Editing an antibody Fv against a RelE/ParE family toxin

The target was a RelE/ParE family toxin from a type II toxin-antitoxin system of Pseudomonadota. Its site lay mainly along two helices and a neighboring strand, where hydrophobic side chains sat among charged ones. Every complex described here was a computer model, and every outcome a prediction drawn from such models rather than a measurement.

Target sequence: MKVEFHPDALAEYEDAAHYYAECQPGLEVRFIAAVEHTLQQISDAPESWRILEEDVHWHLTRVFHYAALYTIEKDYVLIIAVMH

Starting Fv: VH: EVQLQESGPSLVKPSQTLSLTCSVTGDSFIYVYLSWIRKFPGNKLEYMGYILGGRYRYYHPSLKSRISITRDTSKNQHYLQLSSVTTEDTATYYCANGNLEYWGEGTLVTVSA VL: DIVLTQSPATLSVTPGDSVSLSCRASQSVSNYLHWYQQKSHESPRLLIKYASTLESGIPSRFSGSGSGTDFTLSINSVETEDFGMYFCQQSNSFPLTFGGGTKLEIK

Modelled complex:
Amino acid sequence: MKVEFHPDALAEYEDAAHYYAECQPGLEVRFIAAVEHTLQQISDAPESWRILEEDVHWHLTRVFHYAALYTIEKDYVLIIAVMH
Amino acid sequence: EVQLQESGPSLVKPSQTLSLTCSVTGDSFIYVYLSWIRKFPGNKLEYMGYILGGRYRYYHPSLKSRISITRDTSKNQHYLQLSSVTTEDTATYYCANGNLEYWGEGTLVTVSA
Amino acid sequence: DIVLTQSPATLSVTPGDSVSLSCRASQSVSNYLHWYQQKSHESPRLLIKYASTLESGIPSRFSGSGSGTDFTLSINSVETEDFGMYFCQQSNSFPLTFGGGTKLEIK
Repeated sequence: MKVEFHPDALAEYEDAAHYYAECQPGLEVRFIAAVEHTLQQISDAPESWRILEEDVHWHLTRVFHYAALYTIEKDYVLIIAVMH
Repeated sequence: EVQLQESGPSLVKPSQTLSLTCSVTGDSFIYVYLSWIRKFPGNKLEYMGYILGGRYRYYHPSLKSRISITRDTSKNQHYLQLSSVTTEDTATYYCANGNLEYWGEGTLVTVSA
Repeated sequence: DIVLTQSPATLSVTPGDSVSLSCRASQSVSNYLHWYQQKSHESPRLLIKYASTLESGIPSRFSGSGSGTDFTLSINSVETEDFGMYFCQQSNSFPLTFGGGTKLEIK
């Protein structure tokens, strides 16, 4: 299923990647890989993951304790937050 | 399914700027994180850099003074610019998603007087 | 930069042979080592990710092993479609780097 980002979620993702790059050179590589893995799981099975509210789902990244929060739309999944 | 396609001029003169476009179709999360790679004659691959979202970029240190990677989300396109090219920049240029799982077809750019 | 050294540079075999390709890193890359195939006039194709995980759609005759600095790609019973270039690539740290490649060719 197609995945789209809300602008605020994209900014959160960018900020997190930058944070990890400043913590340790190369750490952002692993963070981005963890997020991409989570997005792939959401894309593959959008209805399979935990519901926070009626139409809002979330899925946790491995290791980094960030969650992708999303809604399921008609033709796509909308990522509405990438948060700790 | 994800498809990436590079486009741009196949011939560029020394000292000019090489400009390429990557058009992306399919899952939108790959539009967020995209890399450029080039393959020199002799089968040497070089990672050039990436863009994440609208504003976070990484550039290979050897290219940092000459490279720009940008995107236009309204067109699902990413752009590579490499300034002040020499014949040593002759290569096949690829765009790929950030984990380098999906690659474009590549486009050969020759730098020649 | 992490240097990846692939050996041999060229490997000549007959279809049906089993082969191993080597990739050595100049410093540890943990399991962040990936293998690609590139045939003439084609893009690189991901075969193995994270040293040993077979990419979806890749034939099971391909396998990967190793960690740290020494990695191996194995092809059990080479088929005619397997001839081409093979590259290792590390994602432990930036810049991402590739090996110089091994050419697998028909004997």

Residues were numbered sequentially along each chain, without an antibody numbering scheme. In the starting model, heavy-chain CDR-H1 hydrogen-bonded to the target's strand at Val3 and Glu4 and reached across to its Ile32, Glu36 and Leu39. CDR-H2 lay against the target helix bearing Tyr13, Glu14 and Asp15, while the light chain met target Glu28, Val29 and Arg30. A script made each candidate by editing the best design so far, called the template, and the two were then compared.

1. Heavy-chain p.Phe29Ile/p.Tyr33Phe gave a predicted loss. In the template, heavy-chain Phe29 lay against target Val3 and Leu39, and heavy-chain Tyr33 against target Ile32 and Glu36. Both edits kept a hydrophobic surface in CDR-H1, one trading a ring for a branched chain and the other removing a hydroxyl. Even so, the candidate could not be placed reliably on the target, and the starting design remained the template.

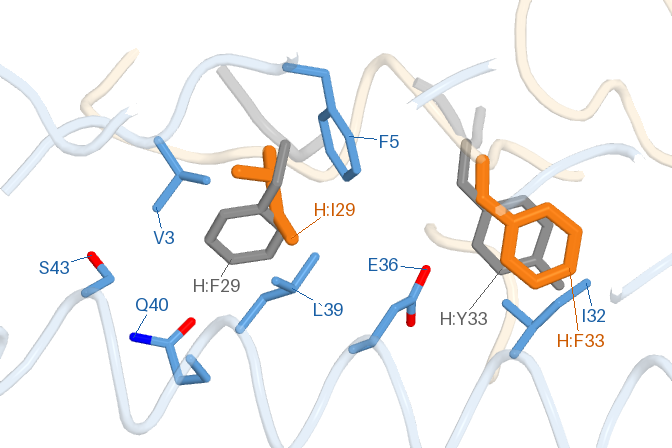
Heavy-chain p.Phe29Ile/p.Tyr33Phe near target Val3, Ile32, Glu36 and Leu39, with old side chains gray, new ones orange and target residues blue. Dashes in these pictures mark polar contacts in a single prediction; the discussion ignores those that don't recur across predictions.

2. With heavy-chain p.Phe29Asn/p.Tyr50Phe, computed binding went up. Heavy-chain Asn29 still touched target Leu39 but lacked the packing and backbone hydrogen bond that phenylalanine had made with target Val3. In CDR-H2, Phe50 no longer held the tyrosine's contact with target Ile32. These thinner contacts did not explain the gain. Both edits passed into the template.

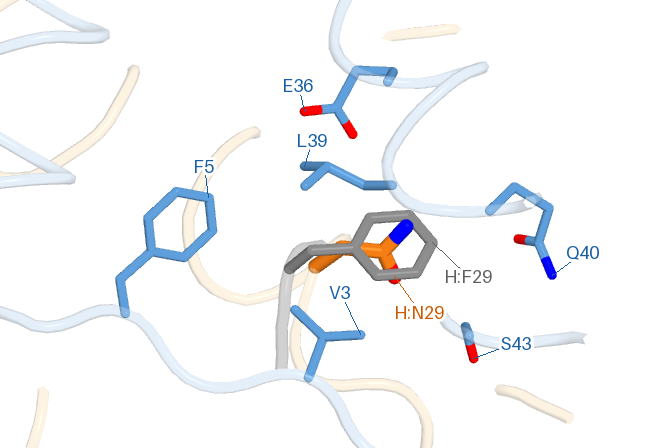
Heavy-chain p.Phe29Asn, with target Val3, Phe5, Glu36 and Leu39.

3. Heavy-chain p.Gly53Lys with light-chain p.Tyr32Pro was computed to be strongly unfavorable. Gly53 of CDR-H2 had only grazed target Leu10 and Glu14, while Tyr32 of CDR-L1 had rested on target Arg30. No dependable binding geometry emerged. Lysine may have crowded a tight turn, or proline may have removed a useful aromatic face and distorted its loop.

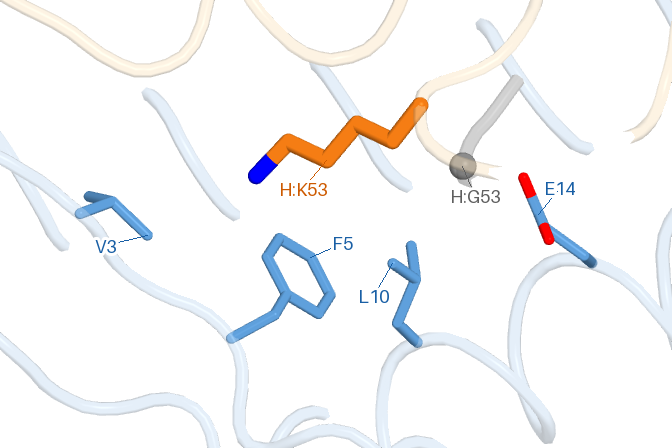
Heavy-chain p.Gly53Lys, with target Val3, Phe5, Leu10 and Glu14.

4. Heavy-chain p.Ser28Pro/p.Arg55Ile and light-chain p.Tyr50Trp produced a large predicted loss. Heavy-chain Arg55 had formed salt bridges with target Glu14 and Asp15 and a hydrogen bond to the backbone of target Ala11, none of which an isoleucine side chain could supply. Heavy-chain Ser28 and light-chain Tyr50 had made only glancing contacts. Removal of the arginine was thus a plausible cause, although it was not isolated and the candidate's placement was uncertain.

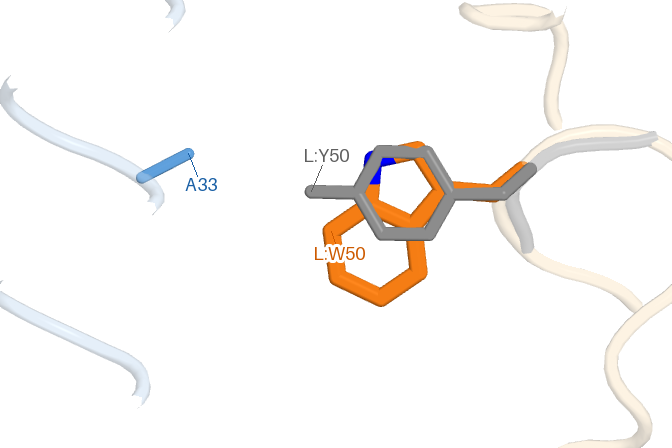
Light-chain p.Tyr50Trp beside target Ala33, with the candidate laid onto the template's pose.

5. Computed binding went down sharply with heavy-chain p.Leu52Phe/p.Gly53Val. Heavy-chain Leu52 had bridged the two target helices, touching Tyr13 and Glu14 on one and Ile32 on the other. The new contacts could not be established, but both edits added bulk, suggesting that this part of CDR-H2 had little room to spare.

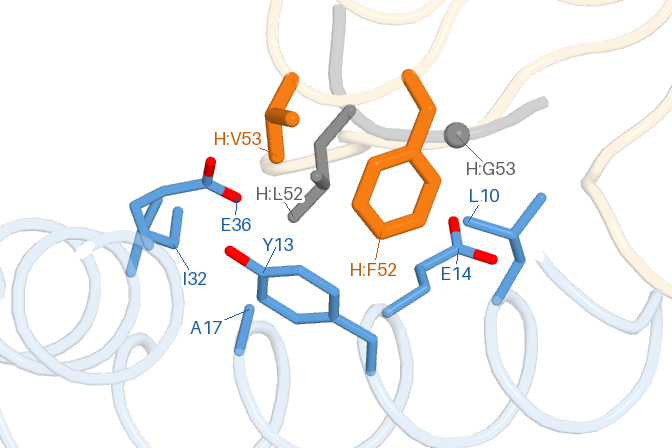
Heavy-chain p.Leu52Phe/p.Gly53Val among target Leu10, Tyr13, Glu14 and Ile32.

6. Heavy-chain p.Arg55Leu with light-chain p.Ser91Asp led to a large predicted loss. Heavy-chain Leu55 merely brushed target Glu14, giving up both salt bridges and the hydrogen bond. In CDR-L3, where serine had skimmed target Val29, Asp91 gained a salt bridge and a backbone hydrogen bond to target Arg30. Other contacts shifted too, with heavy-chain Asn29 leaving target Leu39. The new charge pair apparently could not make up for what had been lost.

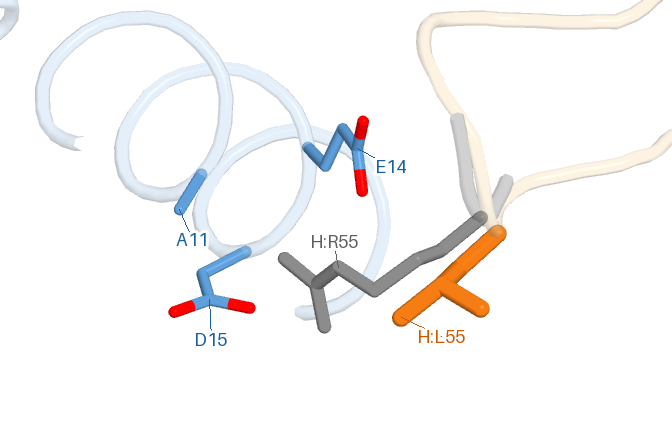
Heavy-chain p.Arg55Leu, with target Ala11, Glu14 and Asp15.

7. The candidate carrying heavy-chain p.Asn29Met/p.Leu52Arg and light-chain p.Tyr32Glu was computed to be highly unfavorable. It settled into no trustworthy pose. Arginine brought a long, charged side chain to the place where leucine had fitted between target Tyr13 and Ile32, probably a poor match. Glutamate might have paired with target Arg30, but it displaced the ring that had lain there. The effect of methionine near target Leu39 could not be separated from the others.

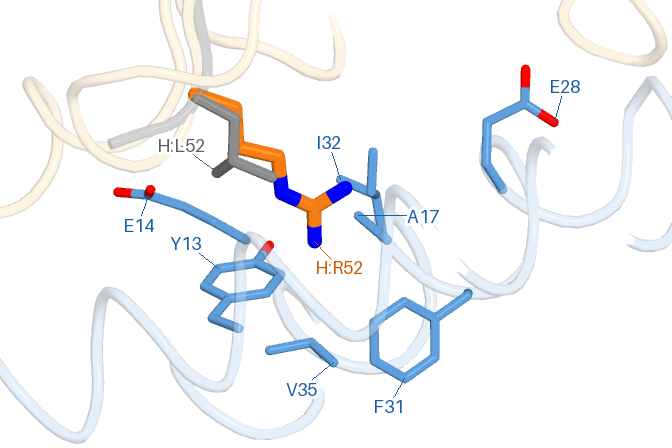
Heavy-chain p.Leu52Arg laid onto the template's pose, near target Tyr13, Glu14, Glu28 and Ile32.

8. Heavy-chain p.Phe50Val/p.Leu52Gly sent computed binding far down. Heavy-chain Phe50 had held no consistent target contact, whereas heavy-chain Leu52 had touched both helices. The resulting complex was too uncertain to interpret, but glycine presumably left that space unfilled and made the loop more flexible. Valine may also have weakened the loop's support.

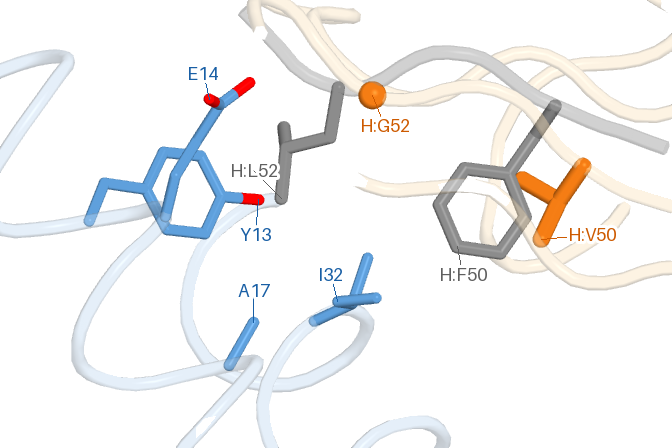
Heavy-chain p.Phe50Val/p.Leu52Gly, with target Tyr13, Glu14, Ala17 and Ile32.

9. For heavy-chain p.Tyr33Phe/p.Arg55Leu, the result was a large predicted loss. The edits removed a hydroxyl from the ring beside target Ile32 and Glu36, and the positive charge facing target Glu14 and Asp15. No reliable pose was obtained. Each edit had already appeared in a losing candidate with a different partner, which cast suspicion on both without isolating either.

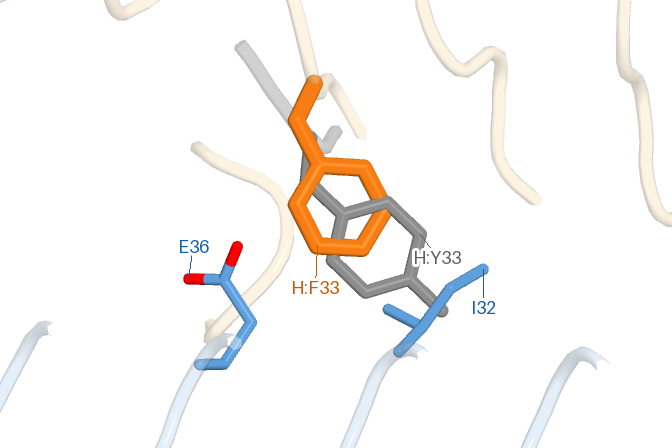
Heavy-chain p.Tyr33Phe beside target Ile32 and Glu36.

10. Heavy-chain p.Asn29Ile/p.Phe50Tyr/p.Asn99Asp was computed to be unfavorable. Heavy-chain Ile29 touched target Val3 as well as Leu39, and heavy-chain Tyr50 recovered its contact with target Ile32. In CDR-H3, however, Asp99 put a negative charge close to target Glu36, which the neutral asparagine had only brushed. Repulsion may have outweighed the added packing. Candidate 2 remained the template.

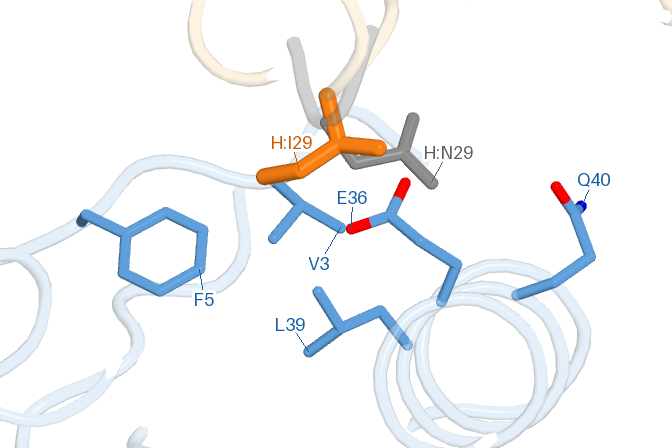
Heavy-chain p.Asn29Ile, with target Val3, Phe5, Glu36 and Leu39.

11. Heavy-chain p.Tyr56Arg with light-chain p.Leu96Ile gave a predicted gain. Tyr56 of CDR-H2 had lain across target Glu14, Ala17 and His18. Arginine kept the packing with target Glu14 and His18, hydrogen-bonded to the backbone of the first and to the second, and formed a salt bridge with target Asp15. Ile96 of CDR-L3 reached target Val29, where leucine had made no lasting contact. Elsewhere, heavy-chain Phe50, Tyr58 and Asn99 gained packing, while light-chain Phe94 lost its own. A second positive charge plausibly suited this acidic surface, although either edit could have contributed. Both entered the template.

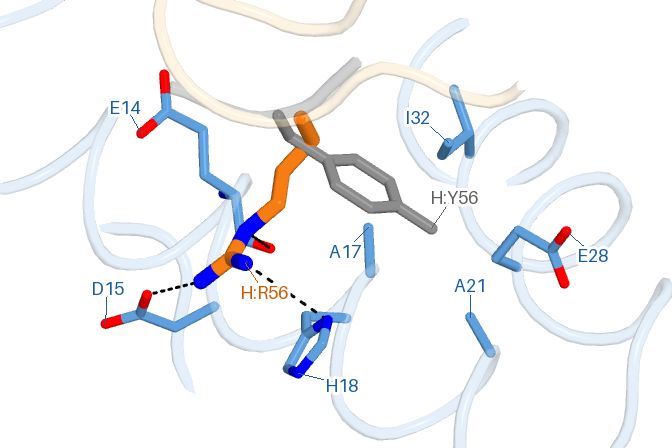
Heavy-chain p.Tyr56Arg among target Glu14, Asp15, Ala17, His18 and Glu28.

12. With heavy-chain p.Leu52Val/p.Arg56Lys and light-chain p.Ile96Val, computed binding went down steeply. The edits were conservative, yet the candidate could not be positioned with confidence. The shorter valines may have fallen short of the target, at Tyr13 and Ile32 for the heavy chain and at Val29 for the light chain. Lysine kept the charge but lacked arginine's broad array of hydrogen-bond donors.

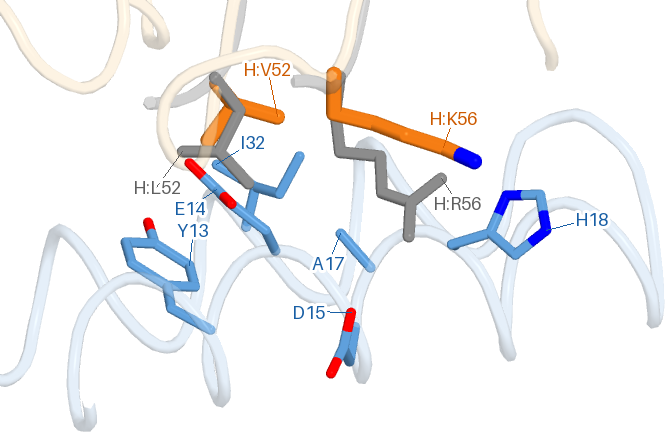
Heavy-chain p.Leu52Val/p.Arg56Lys laid onto the template's pose, near target Tyr13, Glu14, Asp15, His18 and Ile32.

13. Heavy-chain p.Gly53Asp and light-chain p.Ile96Leu brought a large predicted loss. The light-chain edit restored a leucine that earlier templates had tolerated, so the heavy-chain edit seemed the likelier cause. Aspartate would have added bulk near target Leu10 and a like charge near target Glu14, though no dependable pose was available to confirm this.

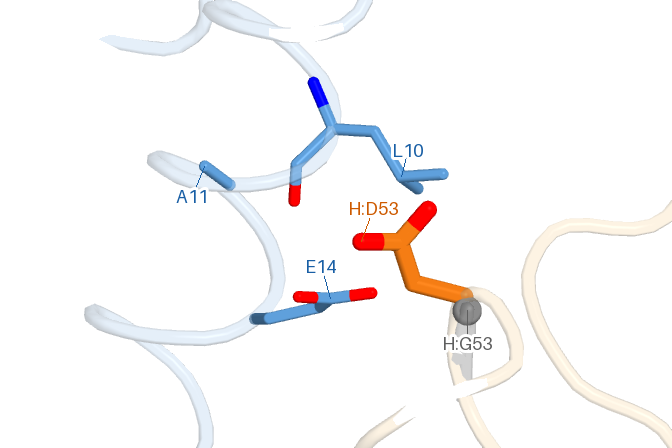
Heavy-chain p.Gly53Asp laid onto the template's pose, near target Leu10, Ala11 and Glu14.

14. The pairing of heavy-chain p.Arg56Leu with light-chain p.Asn92His was computed to be strongly unfavorable. Heavy-chain Leu56 touched only target Ala17, without the arginine's salt bridge or hydrogen bonds. His92 of CDR-L3 kept the backbone hydrogen bond to target Arg30 and added another hydrogen bond to it. Light-chain Phe94 regained packing, while heavy-chain Tyr58 and light-chain Ile96 lost theirs. The arginine's polar network appeared to matter more than the light-chain additions, and candidate 11 remained the template.

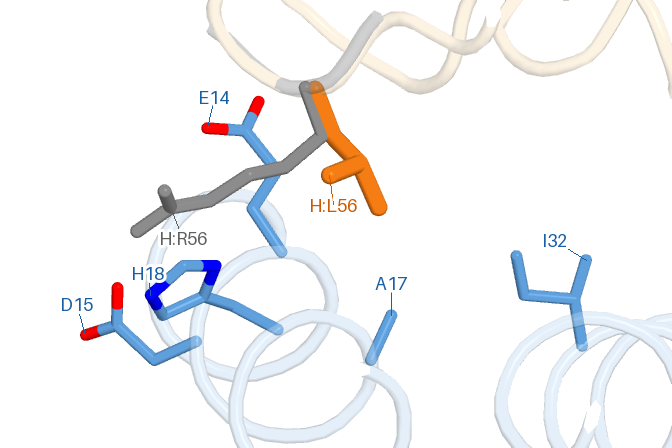
Heavy-chain p.Arg56Leu, with target Glu14, Asp15, Ala17 and His18.

15. Heavy-chain p.Tyr58Asn/p.Asn99Leu with light-chain p.Asn92Tyr raised computed binding. Heavy-chain Leu99 extended the asparagine's contact with target Ala33 to Glu36 and His37, and heavy-chain Asn58 exchanged packing on target Ala21 for a hydrogen bond to target Glu28. Light-chain Tyr92 kept the backbone hydrogen bond to target Arg30 and now lay against that residue too. Meanwhile, heavy-chain Arg56 moved its salt bridge from target Asp15 to Glu28, and light-chain Ile96 lost touch with target Val29. Fuller coverage of the second helix probably helped, but no single edit could be credited. All three were kept.

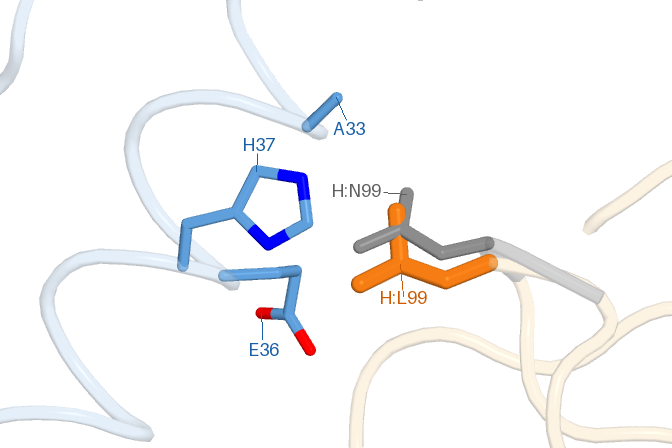
Heavy-chain p.Asn99Leu beside target Ala33, Glu36 and His37.

Candidate 15 was the best design overall, with a large predicted gain over the start and a confidently modeled interface. It carried heavy-chain p.Phe29Asn/p.Tyr50Phe/p.Tyr56Arg/p.Tyr58Asn/p.Asn99Leu and light-chain p.Asn92Tyr/p.Leu96Ile.

Final Fv: VH: EVQLQESGPSLVKPSQTLSLTCSVTGDSNIYVYLSWIRKFPGNKLEYMGFILGGRRRNYHPSLKSRISITRDTSKNQHYLQLSSVTTEDTATYYCANGLLEYWGEGTLVTVSA VL: DIVLTQSPATLSVTPGDSVSLSCRASQSVSNYLHWYQQKSHESPRLLIKYASTLESGIPSRFSGSGSGTDFTLSINSVETEDFGMYFCQQSYSFPITFGGGTKLEIK

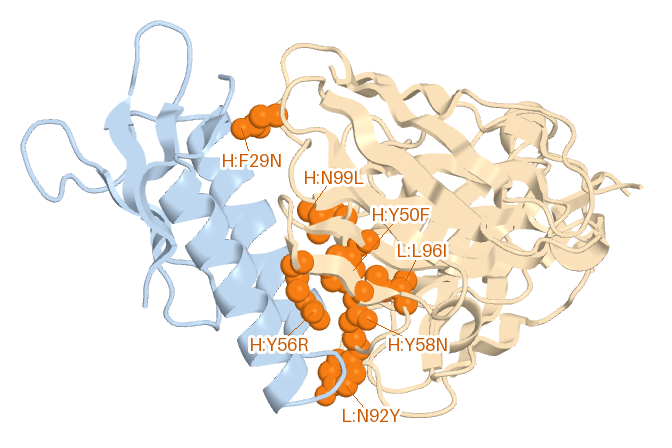
The whole final complex, with the target pale blue, the binder pale orange and side chains that differ from the start as orange spheres.

For this target, the predictions favored a CDR-H2 that combined close fit with positive charge. On the heavy chain, that meant leucine at 52 between the target helices, glycine at 53, and arginines at 55 and 56 facing target Glu14, Asp15 and Glu28, with Asn58 supplying a further hydrogen bond. Around this center they favored uncharged packing: heavy-chain Tyr33 and Phe50 at target Ile32, heavy-chain Leu99 across target Ala33, Glu36 and His37, and light-chain Tyr32 and Tyr92 against target Arg30. Heavy-chain position 29 did not need a large hydrophobic side chain.

The predictions disfavored candidates that resized or charged heavy-chain Leu52, gave heavy-chain Gly53 a side chain, replaced either arginine with a hydrophobic residue, or placed an acid beside target Glu14 or Glu36. Because every candidate combined edits, these preferences were inferences, best supported where several different substitutions pointed the same way.